# Fitting an antibody Fv to a HicB antitoxin

A helical glutamate, held by both a tyrosine and an arginine of the starting antibody, marked this site on a bacterial HicB family antitoxin from a type II toxin-antitoxin system. All structures and binding effects described here were computed, not measured.

Target sequence: MKESALYAKIVEWSEEDQCFVGSAPGLVYGGCHGLDEKEVFDKLCQIVDEIIQLYHQEGKSLPPPTAGRDLANSLQQIA

Starting Fv: VH: QVQLVQSGAEVKKPGASVKVSCKASGYDIKYYDIHWVRQAPGQGLEWMGYIDPSNGATKYNEKFKGKATMTSDTSASTAYMELSSLRSDDTAVYYCARTNGGVLMFSYWGQGTTVTVSS VL: DIVMTQSPSTLSASVGDRVTITCKASQSIDGYLAWYQQKPGKAPKLLISDATTLQSGVPSRFSGSGSGTEFTLTISSLQPDDFATYFCQQVKSFPWTFGQGTKLEIK

A model of the two together, with the target as the first chain:
Amino acid sequence: MKESALYAKIVEWSEEDQCFVGSAPGLVYGGCHGLDEKEVFDKLCQIVDEIIQLYHQEGKSLPPPTAGRDLANSLQQIA
Amino acid sequence: QVQLVQSGAEVKKPGASVKVSCKASGYDIKYYDIHWVRQAPGQGLEWMGYIDPSNGATKYNEKFKGKATMTSDTSASTAYMELSSLRSDDTAVYYCARTNGGVLMFSYWGQGTTVTVSS
Amino acid sequence: DIVMTQSPSTLSASVGDRVTITCKASQSIDGYLAWYQQKPGKAPKLLISDATTLQSGVPSRFSGSGSGTEFTLTISSLQPDDFATYFCQQVKSFPWTFGQGTKLEIK
């Protein structure tokens, strides 16, 4: 569950699709949709959990984190 | 584990209707669209449309508007597709399918439901 | 609608052969292409997503390449289990469309 929190989740309005679309950069783009932002965010949380489980099942390392203050601290070490 | 289990084969006469079911297990169906795909005998695959079980919204391939009606019952974890005014060229195998969260392509398929329309 | 055209429609090959199946889109679909394998009486099985990404559990002898309008599925050394029908699918634009299929038969 905490692994899901490492990934930014974006819900945005799509003029082309006339609905909200959920994405998690680095994991999935446009993986869910709907007319209610909160429902789309809920769907997106479930989808991110499923993707993380797929990485574990395949023995793959997760993509780099995209969310939170830990990312900002990591970028400071590079500079 | 995600499974999609469809209702059994149907034999219908022209003019009748049929309702195919697709029962989902291993996940809550409100989180994912259910798509329907047709395969006529000896032919390729045709995408028919999808339903969003969370709100009942649908998108149809224009070819099947008026022929197919997609519905769902979230409490029964089941999606349905009804074909109306059946003709012999509606004879086909009908699949339900779902994407996985990481790709927008069909990772999960039902076993297929054969609908035969004959006099 | 985006038309997907596969070639060849039928391909005869022997175990151990390298085979290539081509899929052409009537307009650019970027990399939004899937490849499926289907055996008689069974549902299709996803092999390749996003034109090049091999799915879990699919043997490494399968590979996908291409972008834009032309795509290929390659089996580097054909095995008995690979005799099946193969479909491409675009997921760039609705209606999502499939190629007409390529039947791979034992020579």

Numbering is sequential along each chain, and antibody residues are labelled heavy-chain or light-chain. That glutamate, target Glu50, paired with heavy-chain Tyr32 and Arg98. Nearby, target Lys43 engaged heavy-chain Asp52 and Ser54, while target His33 met heavy-chain Asp33 and Tyr50. Each variant was compared with the parent sequence, meaning the best design up to that point.

## The CDR-H1 tyrosines and CDR-H3

The first variant combined heavy-chain Tyr31→Phe, Tyr32→Asp and Leu104→Gln. The tyrosines had hydrogen-bonded to target Asp42 and Glu50 respectively, and the leucine had grazed target Tyr29, Gly30 and Gly31. The predicted consequence for complex formation was a loss. No reliable pose emerged, but removing both hydroxyls and putting a carboxylate near target Glu50 may have hurt.

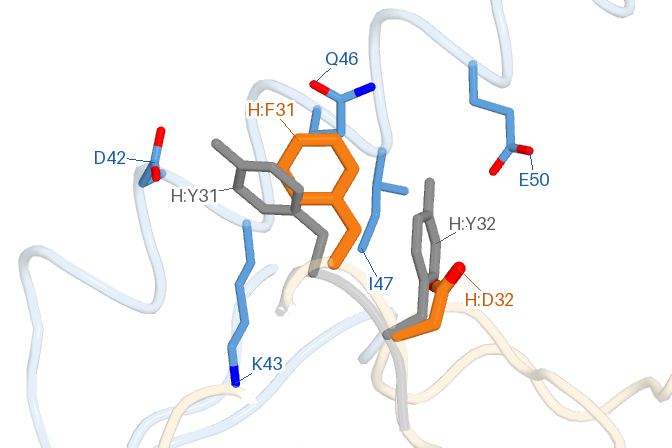
Heavy-chain Tyr31→Phe and Tyr32→Asp are overlaid on the parent pose near target Asp42 and Glu50, with old side chains gray, new ones orange and target residues blue. Here and below, any dashes link polar atoms that lie close in one sampled model; the discussion ignores those that don't recur across predictions.

Next came heavy-chain Gly101→Tyr and Leu104→Asp with light-chain Ser93→Lys. The glycine backbone had hydrogen-bonded to target Glu50, the leucine had made glancing contacts, and the serine had no steady partner. This mutant was expected to bind less avidly than the parent sequence. Its placement was too uncertain to show why.

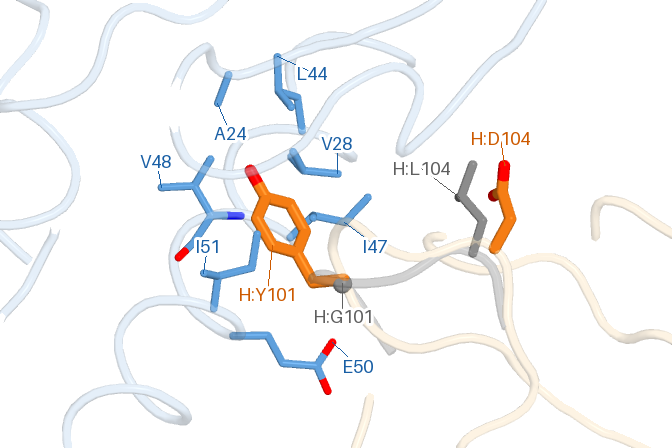
Heavy-chain Gly101→Tyr and Leu104→Asp are overlaid on the parent pose near target Val28, Ile47 and Glu50.

Heavy-chain Gly101→Ile and Leu104→Thr changed the same two contacts, alongside light-chain Gly31→Ser at an unengaged position. Following these mutations, the modelled complex showed impaired binding. Again there was no dependable geometry to explain the result.

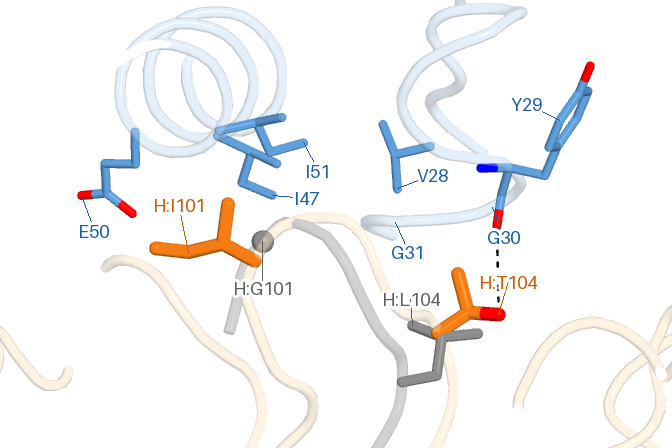
Heavy-chain Gly101→Ile and Leu104→Thr appear with target Tyr29, Gly30 and Glu50.

Heavy-chain Gly101→Arg and Phe106→Lys came with light-chain Pro95→Thr. Of the old residues, only the glycine had held a steady contact, its bond to target Glu50. The computed effect on complex formation was a large gain, and this variant became the parent sequence.

The pose shifted. Heavy-chain Arg101 lay against target Gly30 and Gly31, hydrogen-bonding to the former's backbone, while heavy-chain Lys106 rested on target Leu54 and formed a salt bridge with Glu58. Heavy-chain Val103 gained a backbone hydrogen bond with target Leu27, and heavy-chain Leu104 reached target Leu54. Light-chain Thr95 stayed unengaged. Glycines leave their backbone accessible to a long hydrogen-bond donor, and lysine offers both a nonpolar stem and a charged tip. Either could have helped, although no single mutation was isolated.

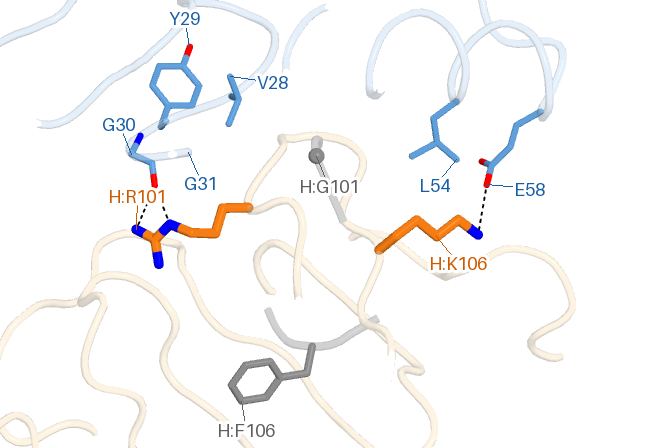
Heavy-chain Gly101→Arg and Phe106→Lys appear near target Gly30, Leu54 and Glu58, with the old binder overlaid on the new pose.

## Between the target's strand and helix

Heavy-chain Lys30→Asp, Tyr31→Gln and Leu104→Lys followed. The lysine had brushed target Lys43, the tyrosine had leaned on target Lys43 and Gln46, and the leucine had nestled against target Leu54, Tyr55 and Lys60. The mutant was predicted to bind far less avidly than the parent sequence. It could not be placed reliably, though a positive charge would plausibly suit that mostly nonpolar, lysine-edged patch poorly.

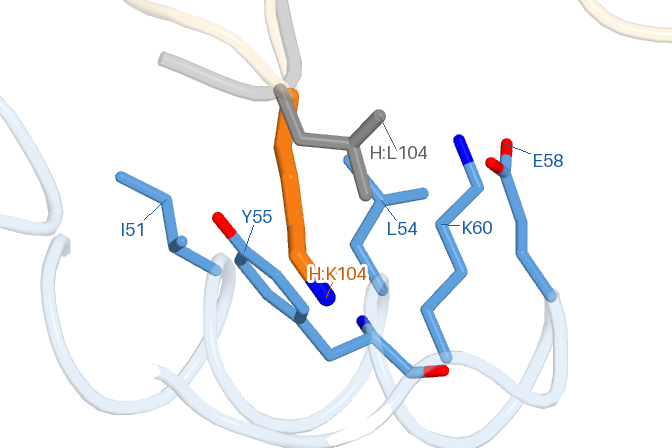
Heavy-chain Leu104→Lys is overlaid on the parent pose beside target Leu54, Tyr55 and Lys60.

Heavy-chain Asn100→Ser, Arg101→Ala and Leu104→Phe replaced an asparagine that skimmed the target helix, the arginine at target Gly30 and that same leucine. With these mutations, the complex showed weaker predicted binding. Phenylalanine kept the leucine's partners, but alanine lost the arginine's hydrogen bond, and the backbone bond to target Leu27 disappeared. Looser anchoring of the loop was a likely cause.

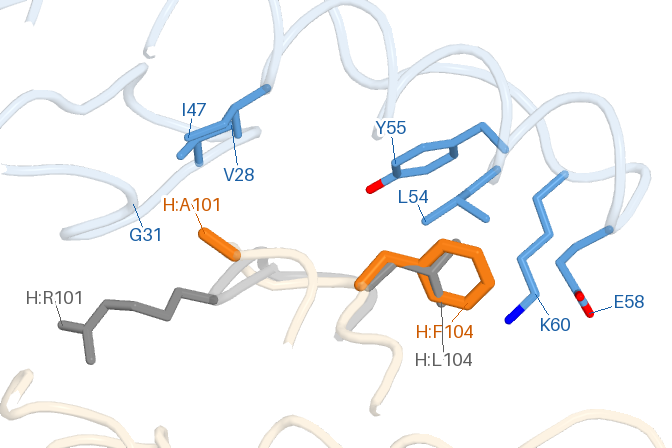
Heavy-chain Leu104→Phe and Arg101→Ala appear with target Gly31, Leu54 and Tyr55.

Another variant carried heavy-chain Tyr50→Asn, Gly102→Trp and Val103→Glu. The tyrosine had contacted target His33, the glycine had grazed target Leu27, Val28 and Ile51, and the valine had sat against target Leu27 and Tyr29. The predicted result for complex formation was a loss. Tryptophan found nonpolar contacts, but asparagine made no steady contact and glutamate lost the valine's packing and backbone bond. Those losses may have outweighed the added packing.

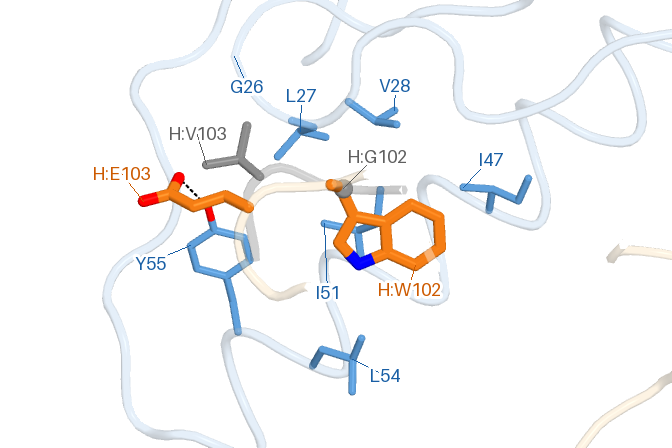
Heavy-chain Gly102→Trp and Val103→Glu appear with target Leu27, Val28, Ile51 and Tyr55.

Heavy-chain Lys30→Arg, Asp33→Thr and Leu104→His altered, in turn, a light touch on target Lys43, a hydrogen bond to target His33 and the packing around target Leu54. This mutant was expected to bind far less avidly than the parent sequence. Threonine touched target His33 without the hydrogen bond, histidine retained only target Tyr55, and the backbone bond to target Leu27 was lost. New light-chain hydrogen bonds to target Asp17 apparently could not compensate.

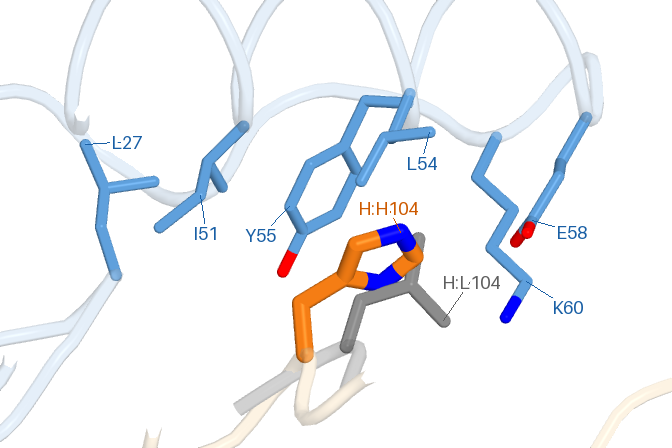
Heavy-chain Leu104→His appears with target Leu54, Tyr55 and Lys60.

Heavy-chain Asn100→Phe, Arg101→Gln and Lys106→Arg changed the loosely engaged asparagine and the partners of target Gly30 and Glu58. Following these mutations, modelled binding was impaired. Phenylalanine met target Val28 and Ile51, and the new arginine preserved the lysine's contacts. Glutamine instead bonded backbone to backbone with target Tyr29, while neighbouring residues lost packing against target Leu27 and Lys60, suggesting a less favorably seated loop.

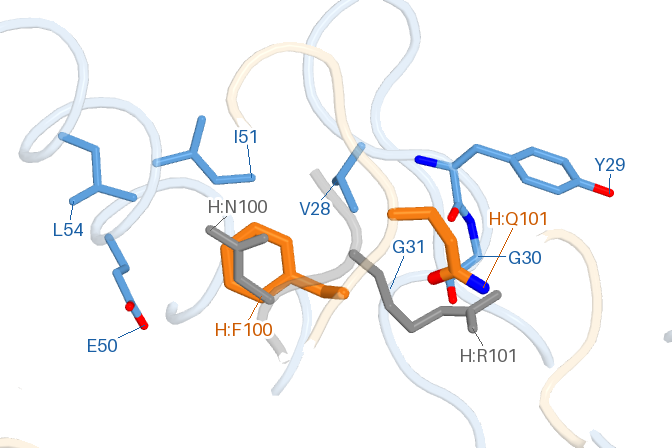
Heavy-chain Arg101→Gln and Asn100→Phe appear with target Val28, Tyr29, Gly30 and Ile51.

Heavy-chain Arg101→Gly and Lys106→Phe returned the partners of target Gly30 and Glu58 to their starting identities, while heavy-chain Ser107→Thr changed an unengaged residue. The computed consequence was a large loss of binding. No trustworthy pose was found. Because light-chain Thr95 remained, the result suggested that one or both reverted positions had supported the earlier gain.

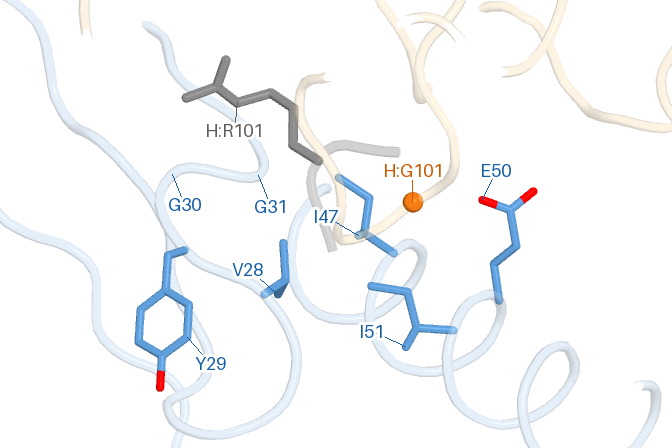
Heavy-chain Arg101→Gly is overlaid on the parent pose near target Gly30, Gly31 and Glu50.

Heavy-chain Arg101→Tyr and Leu104→Ile changed the contacts at target Gly30 and Leu54, joined by light-chain Ile29→Asp at a position without steady contact. The mutant was predicted to bind about as avidly as the parent sequence, which was retained. Tyrosine rested on target Gly31, and isoleucine on target Tyr55 and Lys60. The salt bridge to target Glu58 vanished, perhaps offset by gains such as a hydrogen bond from light-chain Ser93 to target Asp17. Arginine thus appeared replaceable in this setting.

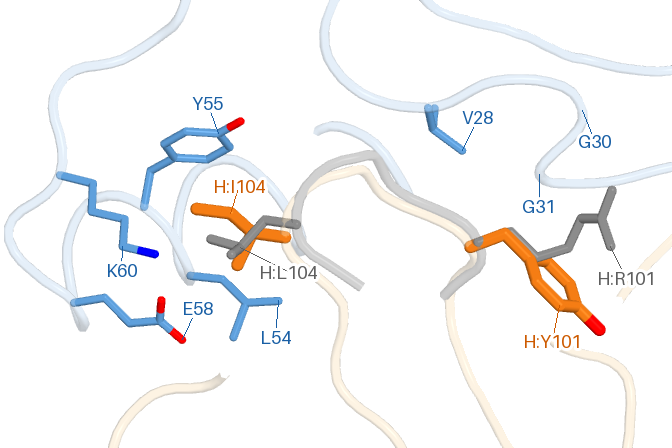
Heavy-chain Leu104→Ile and Arg101→Tyr appear with target Gly31, Tyr55 and Lys60.

## Along the helix and around CDR-H3

Heavy-chain Tyr31→Lys, Asn55→Arg and Lys106→Met replaced the ring against target Lys43 and Gln46, a faint contact with target Glu39 and the partner of target Glu58. Afterwards, the complex showed greatly impaired predicted binding. Its geometry was uncertain, but extra positive charge near target Lys43 may have been repulsive.

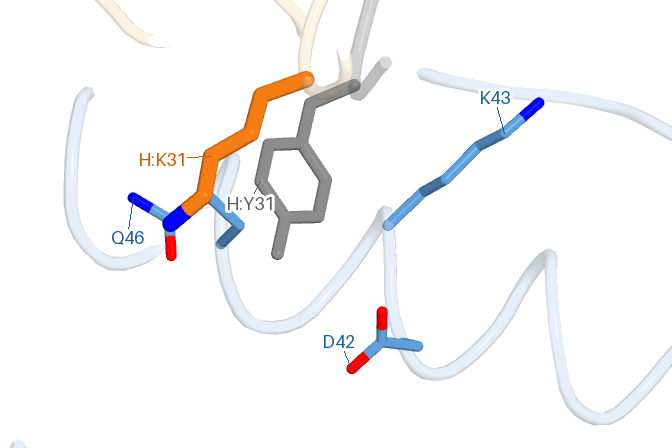
Heavy-chain Tyr31→Lys is overlaid on the parent pose beside target Asp42, Lys43 and Gln46.

Heavy-chain Arg101→Gly, Val103→Arg and Lys106→Phe exchanged the residues bonded to target Gly30, Leu27 and Glu58. The predicted effect on complex formation was a large loss. The variant had no convincing placement. Its result echoed the previous double reversion, so the new arginine could not be blamed separately.

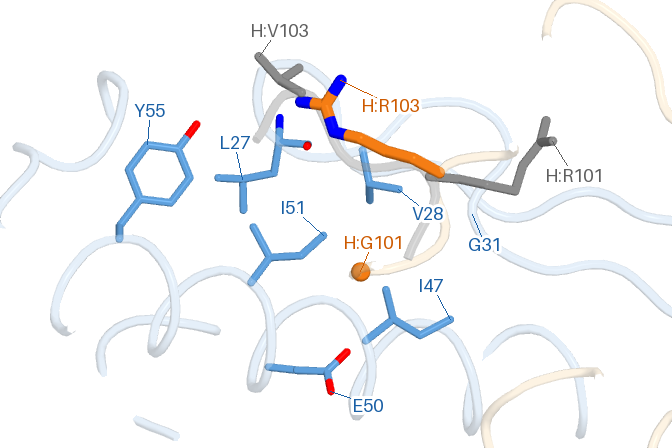
Heavy-chain Val103→Arg and Arg101→Gly are overlaid on the parent pose near target Leu27, Gly31 and Ile51.

Heavy-chain Tyr31→Trp and Gly102→Tyr came with light-chain Ser56→Asn. The old tyrosine had lain against target Lys43 and Gln46, the glycine had skimmed target Leu27, Val28 and Ile51, and the serine had just reached target Glu58. This mutant was expected to bind far less avidly than the parent sequence. Tryptophan added target Asp42 to its contacts and the new tyrosine met target Tyr29, while heavy-chain Arg101 lost packing against target Gly31 but gained a hydrogen bond to the target Tyr29 backbone. These contacts did not explain so large a drop.

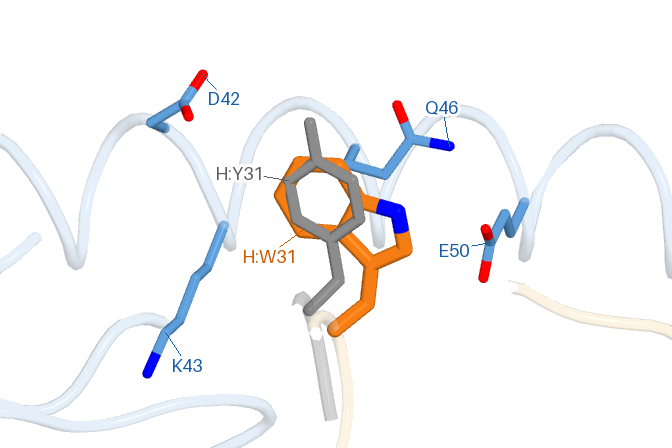
Heavy-chain Tyr31→Trp appears with target Asp42, Lys43, Gln46 and Glu50.

Heavy-chain Thr99→Asp joined light-chain Ile29→Asp and Val91→Ile, all at positions lacking steady target contact. Following these mutations, the modelled complex showed improved binding, and the variant became the parent sequence. Heavy-chain Asp99 only grazed target Gly31, and both light-chain residues stayed unengaged, but the pose shifted. Heavy-chain Val103 left target Leu27 for Glu50 and Ile51, heavy-chain Met105 reached target Leu54, and heavy-chain Tyr31 regained packing against target Asp42. The benefit was probably indirect and could not be assigned to one mutation.

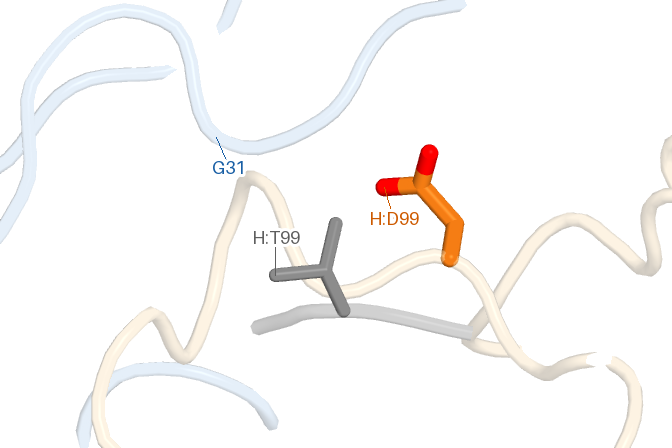
Heavy-chain Thr99→Asp appears with target Gly31.

## The whole interface

That last variant was the best overall, with far better predicted binding than the start. It carried heavy-chain Thr99→Asp, Gly101→Arg and Phe106→Lys, plus light-chain Ile29→Asp, Val91→Ile and Pro95→Thr.

Final Fv: VH: QVQLVQSGAEVKKPGASVKVSCKASGYDIKYYDIHWVRQAPGQGLEWMGYIDPSNGATKYNEKFKGKATMTSDTSASTAYMELSSLRSDDTAVYYCARDNRGVLMKSYWGQGTTVTVSS VL: DIVMTQSPSTLSASVGDRVTITCKASQSDDGYLAWYQQKPGKAPKLLISDATTLQSGVPSRFSGSGSGTEFTLTISSLQPDDFATYFCQQIKSFTWTFGQGTKLEIK

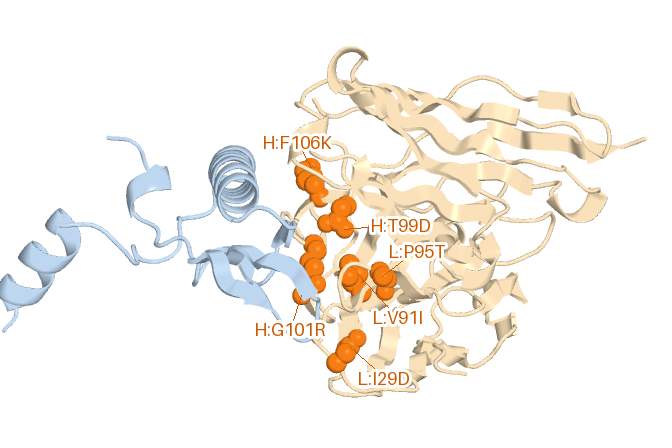
The final complex shows the target in pale blue and the binder in pale orange, with side chains that differ from the start as orange spheres.

The predictions favored keeping polar partners along the helix: heavy-chain Tyr32 and Arg98 for target Glu50, and heavy-chain Asp52 and Ser54 for target Lys43, with heavy-chain Tyr31 alongside. Heavy-chain Asp33 and Tyr50 held target His33. Light-chain Lys92 and Ser93 complemented the acidic target Glu16 and Asp17, light-chain Tyr32 bonded to the target Tyr29 backbone, and light-chain Phe94 covered the neighbouring strands.

In CDR-H3, the predictions favored heavy-chain Arg101 at the target's exposed glycine backbone together with heavy-chain Lys106 across target Leu54, although the lysine's salt bridge appeared dispensable. The best design also used a small heavy-chain Gly102 for backbone bonding to target Gly31, and nonpolar heavy-chain Val103 and Met105 against target Ile51, Leu54 and Tyr55. Since mutations always came in groups, the cautions were tentative: the predictions disfavored variants with polar or charged residues at heavy-chain 104, bulky rings at heavy-chain 102, replacements for heavy-chain Tyr31, or heavy-chain 101 and 106 reverted together.